# Stepwise substitutions in a minibinder against a DUF402 protein

The target was a DUF402 domain-containing protein from Chloroflexota.

Target sequence: MNGDLPQITIHLSRLGKPERSYTEGLVDDDGIRLKTFSIVPEAVSLRMSERFQGQGRISQHHRIYSVCKYHFYGEFFSIVEYRDETNKVLGYYCDIVTPLQRNGGEYLLTDLILDLWITPDHRYLELDRDEFTSAIAEGLISAELQTQASRTMERIKSEIAKRIFPGGYLGKNTWGGGGGFFSGSDIFALRGNHTTSVK

Starting minibinder: DERKAEIRRALFAVVERLGDVDDYDLFVLYGIAAELVADPDSGVDPAALRRDPEKLRDFVRLIREFREEEERAR

Folding the sequences together gives this model.
């Protein structure tokens, strides 16, 4: 069963806040994208689903069963895919983060605060803009990272409008460089490849 | 089986008693609780957590303290 996946630790650094750590089931790491999977325990799922329902993110009949996460070595975002027990996609959470770094079985990301909830019908809700503005005012995020986070958010919104994001990033394989052979996400590679900047 | 059902009921009671926590905190505290409740050597009786409000309150305080200690150690 999927409960037999190797476990890895992801360390999420947060600006001006304590680090968070997640233990997740490793599905695949091809050096371009890390894919993980977790089944949400029933008692947690009930609470999480009620919160998402109260926020209008999922329908009253929906129940979260699993989360599949996609972290990228060459992108300034991660994607979290929520599914019910029938494997139906309920929605996506997109977090603006620094590109993934790996040290053995441990991984590091830094949360850049901006995020989106994305529905299966290609609508989105931005969740934390006020917090981002406050972090800038408090000097918690460098000008370089402010620019990168903002540009990434605008790119993602444009790609949602074109129905490219997030689906174009969720394919089976991505290639290991900027100019070589491409997988089902090749259209994203044509937009200014970031893979060389993180290596 | 009946032990798994009792553990499940105890963990629902724990999650309800945790109150208003965000999803990350819920995941972390649930994980600590599940490990202790499922471990027969922990001294935790799942049935007591469901039936005895004082024991449930003490247990929730304990798992919050464990979590706080882990966060200070980082």
């Amino acid at each position: 069963m999927n409960g037999d996946l190797p476990q890895i630790t992801i360390h999420l650094s947060r600006l001006g806040k304590p680090e968070r750590s997640y233990t997740e089931g490793l599905v695949d790491d091809d050096g371009i994208r890390l894919k993980t999977f977790s089944i949400v325990p029933e008692a947690v799922s009930l609470r999480m689903s009620e919160r998402f329902q109260g926020q209008g993110r999922i329908s009253q009949h929906h129940r979260i069963y699993s989360v599949c996460k996609y972290h990228f070595y060459g992108e300034f975002f991660s994607i979290v895919e929520y599914r019910d027990e029938t494997n139906k996609v309920l929605g996506y959470y997109c977090d603006i983060v620094t590109p993934l770094q790996r040290n053995g079985g441990e991984y590091l990301l830094t949360d850049l605060i901006l995020d989106l909830w994305i529905t299966p019908d290609h609508r989105y809700l931005e969740l934390d803009r006020d917090e981002f503005t406050s972090a800038i005012a408090e000097g918690l995020i460098s000008a370089e990272l402010q620019t990168q986070a903002s540009r990434t958010m605008e790119r993602i919104k444009s790609e949602i409008a074109k129905r490219i994001f997030p689906g174009g990033y969720l394919g089976k394989n991505t290639w290991g460089g900027g100019g070589g052979f491409f997988s089902g996400s090749d259209i994203f590679a044509l937009r200014g490849n970031h893979t060389t900047s993180v290596k | 089986d009946e032990r798994k059902a009792e553990i499940r009921r105890a963990l629902f009671a724990v999650v309800e008693r945790l109150g208003d926590v965000d999803d990350y905190d819920l995941f972390v505290l649930y994980g600590i609780a599940a490990e202790l409740v499922a471990d027969p050597d922990s001294g935790v009786d799942p049935a007591a957590l469901r039936r005895d409000p004082e024991k449930l309150r003490d247990f929730v305080r304990l798992i919050r303290e464990f979590r706080e200690e882990e966060e200070r150690a980082r």

All structures and binding effects were predicted by computation, not measured.

## Mutant 1

The binder substitutions p.Asp23Met and p.Tyr24Glu, both in helix 2, ranked far lower than the starting design, which remained the template. Asp23 had formed a salt bridge with target Arg51; methionine packed against target Met48 and Arg51 but offered no charge. Tyr24 had rested on target Arg20 and Tyr22 and hydrogen-bonded to the Ser21 backbone, whereas glutamate engaged only Arg20. Binder Glu24 and Glu71 replaced Asp22 as that arginine's ionic partners, apparently too little compensation.

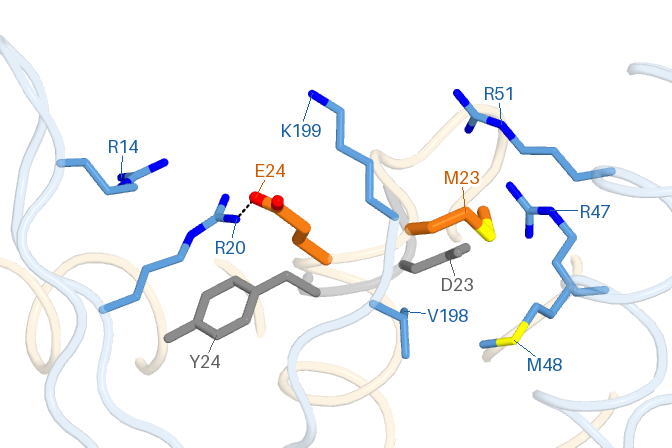
Binder p.Asp23Met and p.Tyr24Glu, with old side chains gray, new ones orange, and target residues including Arg20, Met48 and Arg51 blue. The close-ups each come from a single predicted structure, whose polar contacts are dashed; the text follows the consensus of the predictions, so the two can differ.

## Mutant 2

With p.Gly19Asp and p.Val21Asp in the loop after helix 1, predicted binding was much weaker than the template's. Gly19's backbone hydrogen bond to target Arg47 disappeared and the binder shifted. Its position 21 now grazed target Arg51 instead of Arg47, and its Asp20 backbone bonded to Arg51. Glycine permits unusual backbone angles, so replacing it may have reshaped the loop, as might the crowding of negative charges.

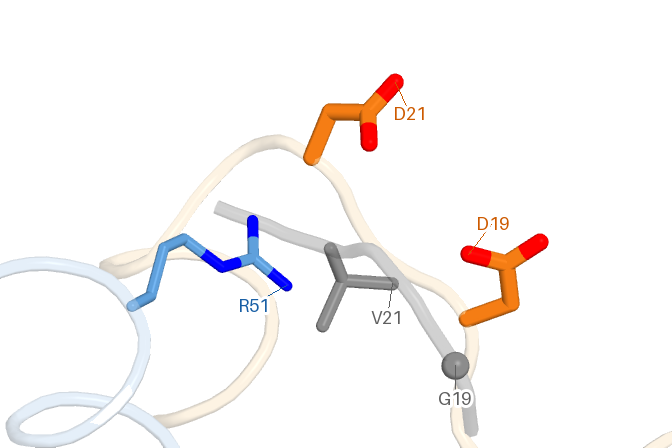
Binder p.Gly19Asp and p.Val21Asp near target Arg51, with the old binder superposed on the new pose.

## Mutant 3

Combining p.Val15Ile in helix 1 with p.Asp20Tyr in the loop was greatly inferior by the score. Val15 had nestled against target Ala43 and Arg47, bonding to the latter through its backbone, while Asp20 only skimmed Arg47. The mutant could not be placed reliably, so crowding by the larger side chains is only a guess.

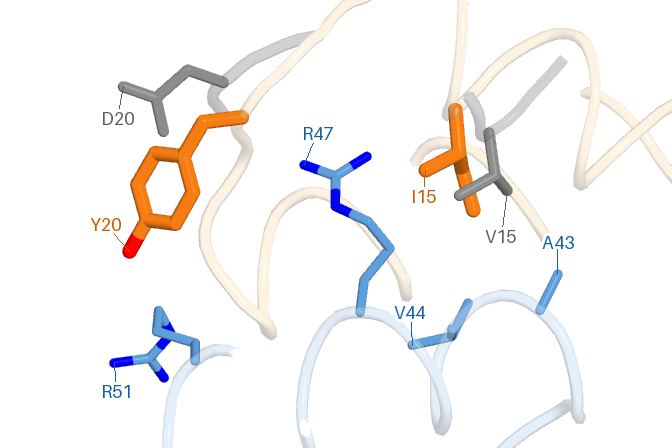
Binder p.Val15Ile and p.Asp20Tyr overlaid on the template's pose, beside target Ala43, Val44, Arg47 and Arg51.

## Mutant 4

In helix 2, p.Tyr24Asn and p.Tyr30His were together expected to reduce affinity sharply. The template's Tyr24 lay against target Arg20 and Tyr22, and its Tyr30 against Pro41 and Val44. No dependable binding mode emerged. Shrinking both side chains may have removed too much packing, but neither substitution could be blamed individually.

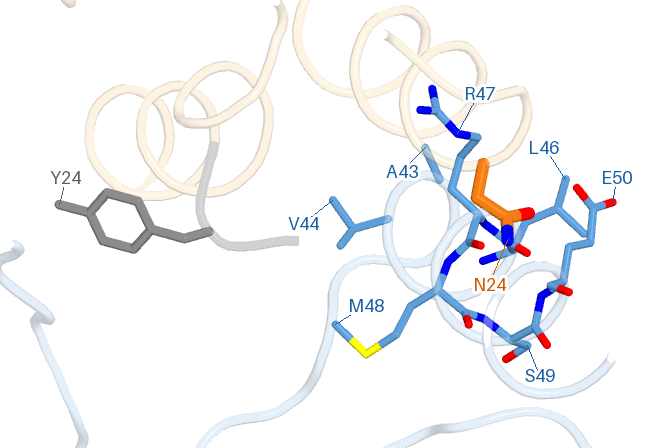
Binder p.Tyr24Asn overlaid on the template's pose, with target residues including Ala43, Val44 and Arg47.

## Mutant 5

The mutant carrying p.Asp22Asn in the loop and p.Tyr24Gln in helix 2 ranked far below the template. Neutral amides replaced both the acid that paired with target Arg20 and the ring that leaned on Arg20 and Tyr22. This plausibly loosened the hold on that patch, although the resulting complex was too uncertain to interpret.

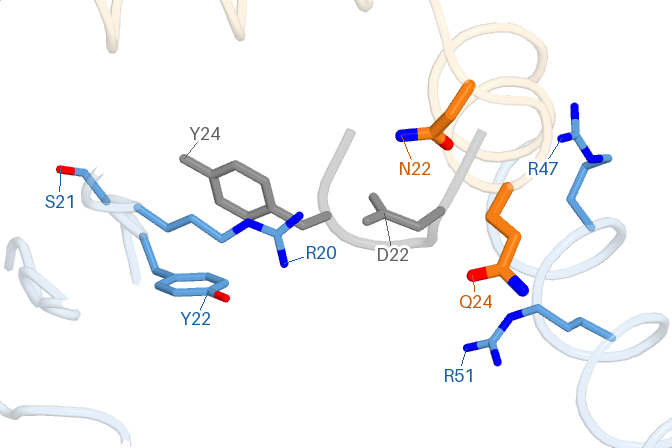
Binder p.Asp22Asn and p.Tyr24Gln overlaid on the template's pose, near target Arg20, Ser21 and Tyr22.

## Mutant 6

Introducing p.Leu26Lys in helix 2 and p.Arg74Asn at the C-terminus made predicted binding far weaker. Leu26 had packed against target Val44 and Arg47, and Arg74 had hydrogen-bonded to the target's Glu19 backbone. The new placement was unresolved, but a lysine would probably be uncomfortable between a nonpolar valine and a positive arginine.

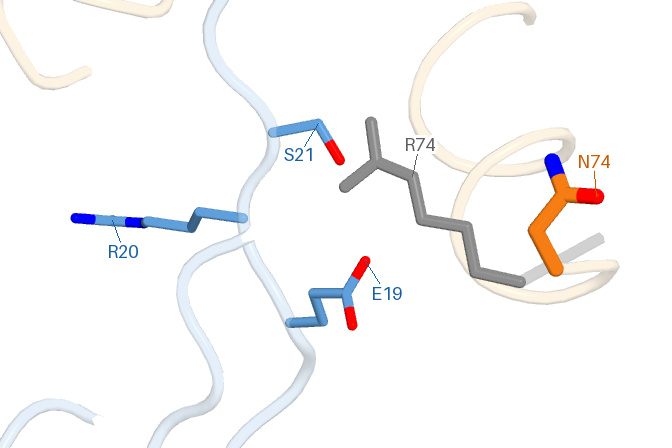
Binder p.Arg74Asn overlaid on the template's pose, beside target Glu19, Arg20 and Ser21.

## Mutant 7

The pairing of p.Asp20Glu in the loop with p.Leu26Met in helix 2 was markedly inferior by the score. Glutamate kept the charge of Asp20, at the fringe of target Arg47, and methionine kept the nonpolar character that Leu26 presented to target Val44. Leucine's branched shape may matter, but with no trustworthy complex, the contacts did not explain the drop.

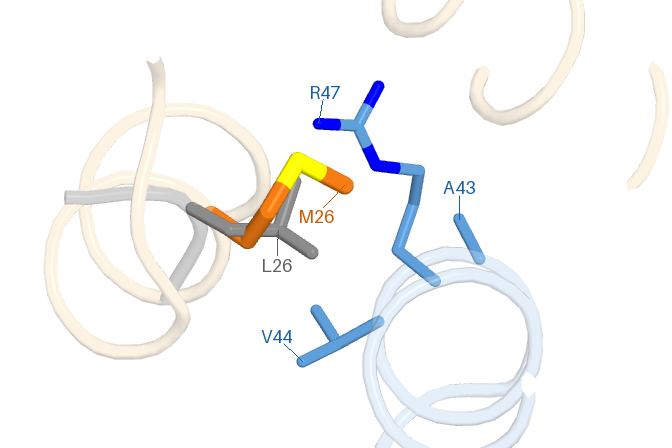
Binder p.Leu26Met with target Ala43, Val44 and Arg47.

## Mutant 8

Together, p.Tyr30Leu in helix 2 and the terminal p.Arg74Glu ranked much lower than the template. The first removed the broad ring covering target Pro41 and Val44; the second reversed a charge beside target Glu19. Poorer packing or repulsion could have contributed, though the binder's position was too doubtful to tell.

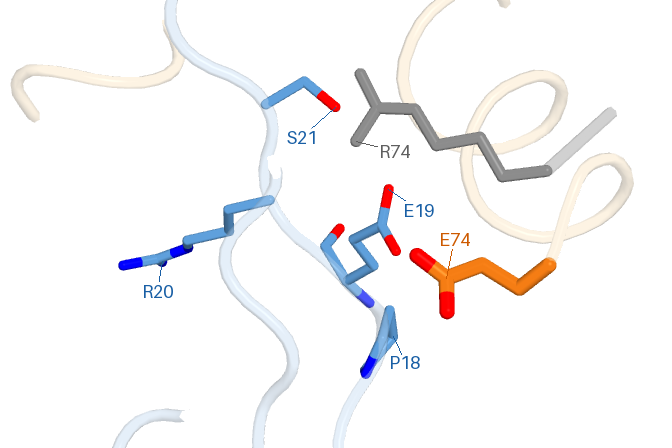
Binder p.Arg74Glu overlaid on the template's pose, near target Pro18, Glu19, Arg20 and Ser21.

## Mutant 9

For p.Phe12Leu in helix 1 with p.Asp22Gly in the loop, a large reduction in affinity was expected. Phe12 had spanned target Glu42, Ala43 and Leu46, while Asp22 had paired with target Arg20. Glycine cannot form that salt bridge and may also have slackened the loop. No convincing arrangement showed how the leucine fitted.

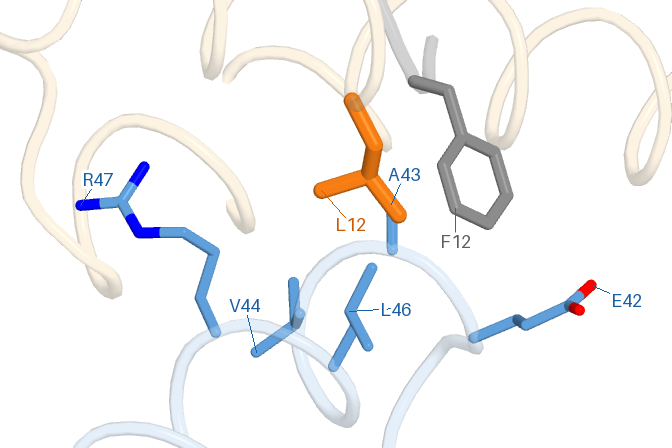
Binder p.Phe12Leu overlaid on the template's pose, facing target Glu42, Ala43 and Leu46.

## Mutant 10

The mutant carrying p.Glu16Arg in helix 1 and p.Tyr24Asn in helix 2 ranked higher and became the template. Glu16 had made no lasting contact, whereas arginine brushed target Leu46 and Glu50. Asn24 still packed against target Tyr22 and added a hydrogen bond to Lys69.

The binder also shifted, engaging helix 4: its Arg67 bonded to the target's Ser21 backbone, Glu68 took over from Asp22 in pairing with target Arg20, and Glu71 packed against that arginine. Since p.Tyr24Asn also appeared in mutant 4, its value evidently cannot be judged apart from the accompanying substitution.

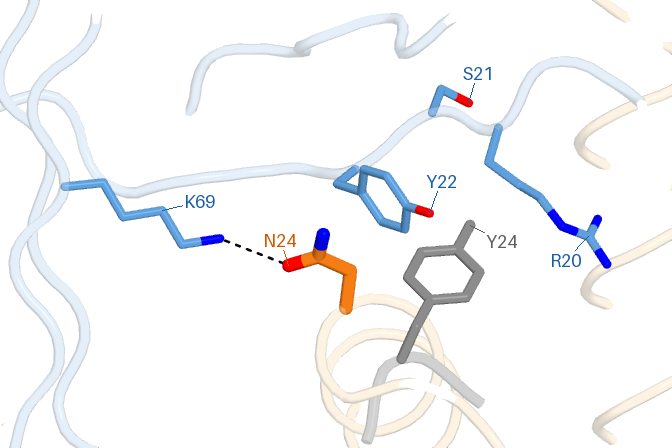
Binder p.Tyr24Asn with target Arg20, Ser21, Tyr22 and Lys69.

## Mutant 11

With p.Arg16Leu in helix 1 and p.Arg67Lys in helix 4, predicted binding was much weaker than the new template's. Leucine removed the positive charge near target Glu50. Lysine retained the like charge beside target Arg20, yet might not reproduce Arg67's bond to the target's Ser21 backbone. Both ideas remained tentative without a reliable complex.

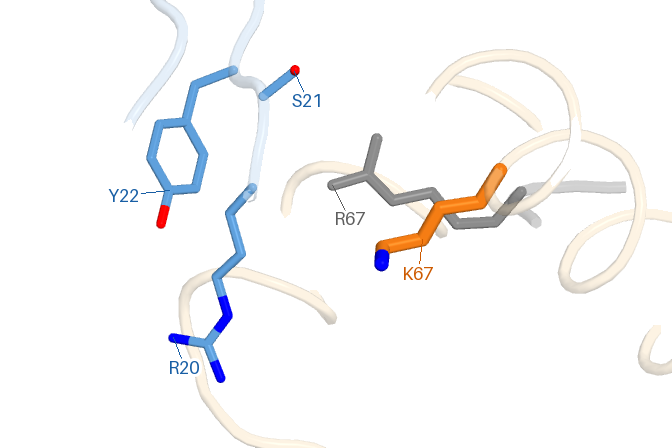
Binder p.Arg67Lys with target Arg20, Ser21 and Tyr22.

## Mutant 12

In helix 2, p.Asp25Glu and p.Phe27Met were jointly expected to enhance affinity, and both were carried forward. The longer acid preserved the salt bridge to target Arg20. Methionine kept Phe27's contacts with target Val40 and Pro41 but touched Val44 instead of Met48. A flexible chain may follow this nonpolar patch more closely than a rigid ring, although glutamate's reach could equally have helped.

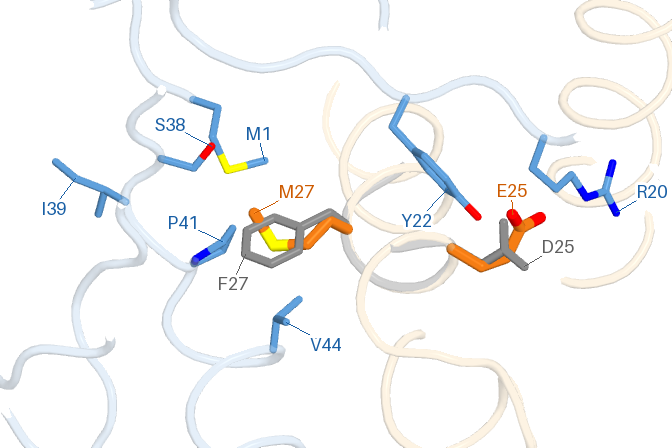
Binder p.Asp25Glu and p.Phe27Met with target residues including Arg20, Tyr22, Pro41 and Val44.

## Mutant 13

Adding p.Val21Ile in the loop and p.Arg74Tyr at the C-terminus gave a mutant far inferior by the score. In the template, Val21 scarcely reached target Arg47, and Arg74 now lay against target Ser21. Such peripheral contacts did not account for the decline, and the mutant's own could not be established.

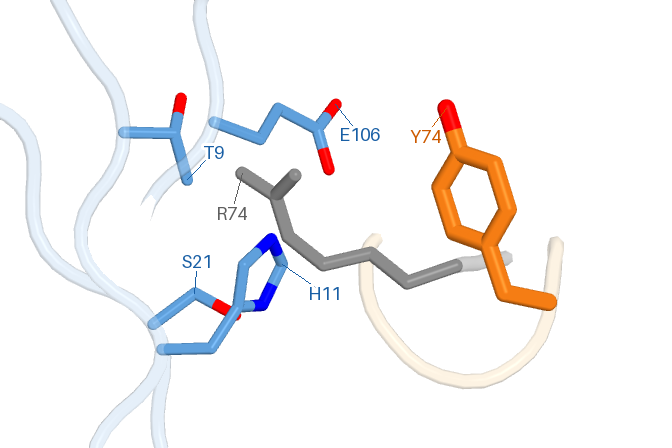
Binder p.Arg74Tyr overlaid on the template's pose, with target Thr9, His11, Ser21 and Glu106.

## Mutant 14

The combination of p.Phe12Leu in helix 1 and p.Glu71Arg in helix 4 ranked far lower. Leucine retained contact with target Ala43 but lost Glu42 and Leu46, and Arg71 gave up glutamate's contacts with target Arg20 and Ser21. Binder Glu25 and Glu68 also lost their salt bridges to Arg20, although Asp22 regained its own. The added positive charge probably disturbed the acidic cluster around that arginine.

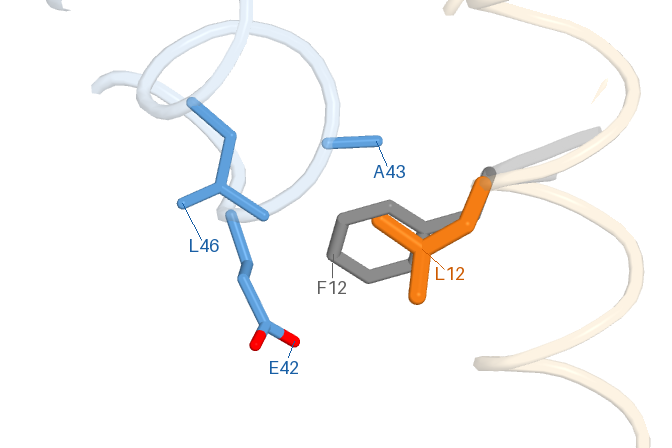
Binder p.Phe12Leu with target Glu42, Ala43 and Leu46.

## Mutant 15

The combination of p.Phe12Ile in helix 1 and p.Val28Ala in helix 2 was superior by the score and became the template. Isoleucine kept target Ala43 and Leu46 but released Glu42, while alanine gave up valine's contact with target Tyr22. Elsewhere, binder Arg8 gained packing against target Glu42, binder Tyr30 reached target Ala43, and binder Arg16 formed a salt bridge with target Glu50. The smaller side chains may have let their neighbours settle closer.

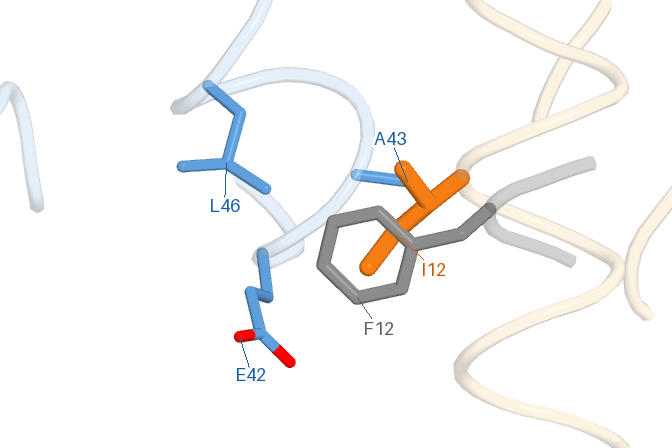
Binder p.Phe12Ile with target Glu42, Ala43 and Leu46.

## Mutant 16

After p.Val21Leu in the loop and p.Glu25Ala in helix 2, predicted binding was far weaker, and the template stood. Leucine, like valine, merely grazed target Arg47. Alanine touched target Arg20 but could not pair with its charge; binder Glu68 also lost its bridge there, and binder Glu71 let go of target Ser21. Glu25 may therefore help organize this whole patch.

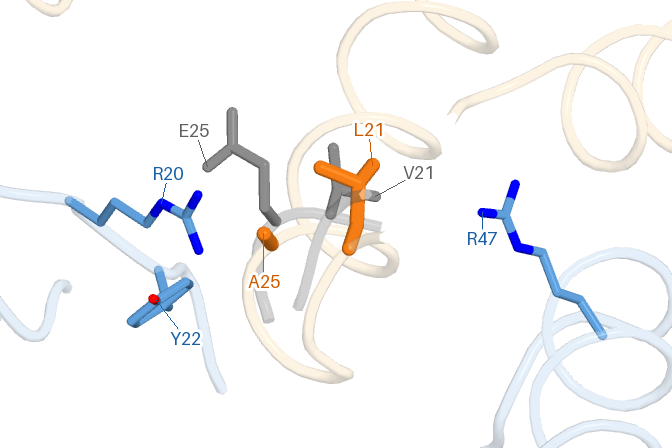
Binder p.Val21Leu and p.Glu25Ala with target Arg20, Tyr22 and Arg47.

## What the predictions favor

The best design was mutant 15, which ranked far higher than the start and carried p.Phe12Ile, p.Glu16Arg, p.Tyr24Asn, p.Asp25Glu, p.Phe27Met and p.Val28Ala.

Final sequence: DERKAEIRRALIAVVRRLGDVDDNELMALYGIAAELVADPDSGVDPAALRRDPEKLRDFVRLIREFREEEERAR

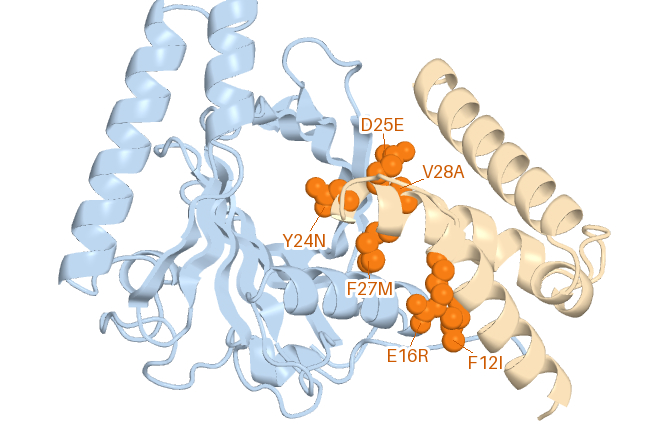
The final complex, with the target pale blue, the binder pale orange and side chains that differ from the start as orange spheres.

The predictions favor nonpolar packing along the target's surface from Val40 to Arg47, supplied by binder Ile12, Val15, Leu26, Met27 and Tyr30. Complementary charges border it: binder Arg8, Arg16 and Asp23 meet target Glu42, Glu50 and Arg51, respectively. The backbones of binder Val15 and Gly19 hold target Arg47.

At the target's strands, they favor acids at binder positions 25, 68 and 71 around target Arg20, hydrogen bonds from binder Arg67 and Glu71 to the target's Ser21 backbone, and a small amide at position 24 reaching target Tyr22 and Lys69.

They disfavor removing or reversing those acids, putting charge at binder position 26, and replacing binder Gly19 or Arg74. Even conservative choices, such as leucine at 12 or methionine at 26, appeared only in much lower-ranked mutants. Because substitutions always came in pairs, each single-position preference remains an inference.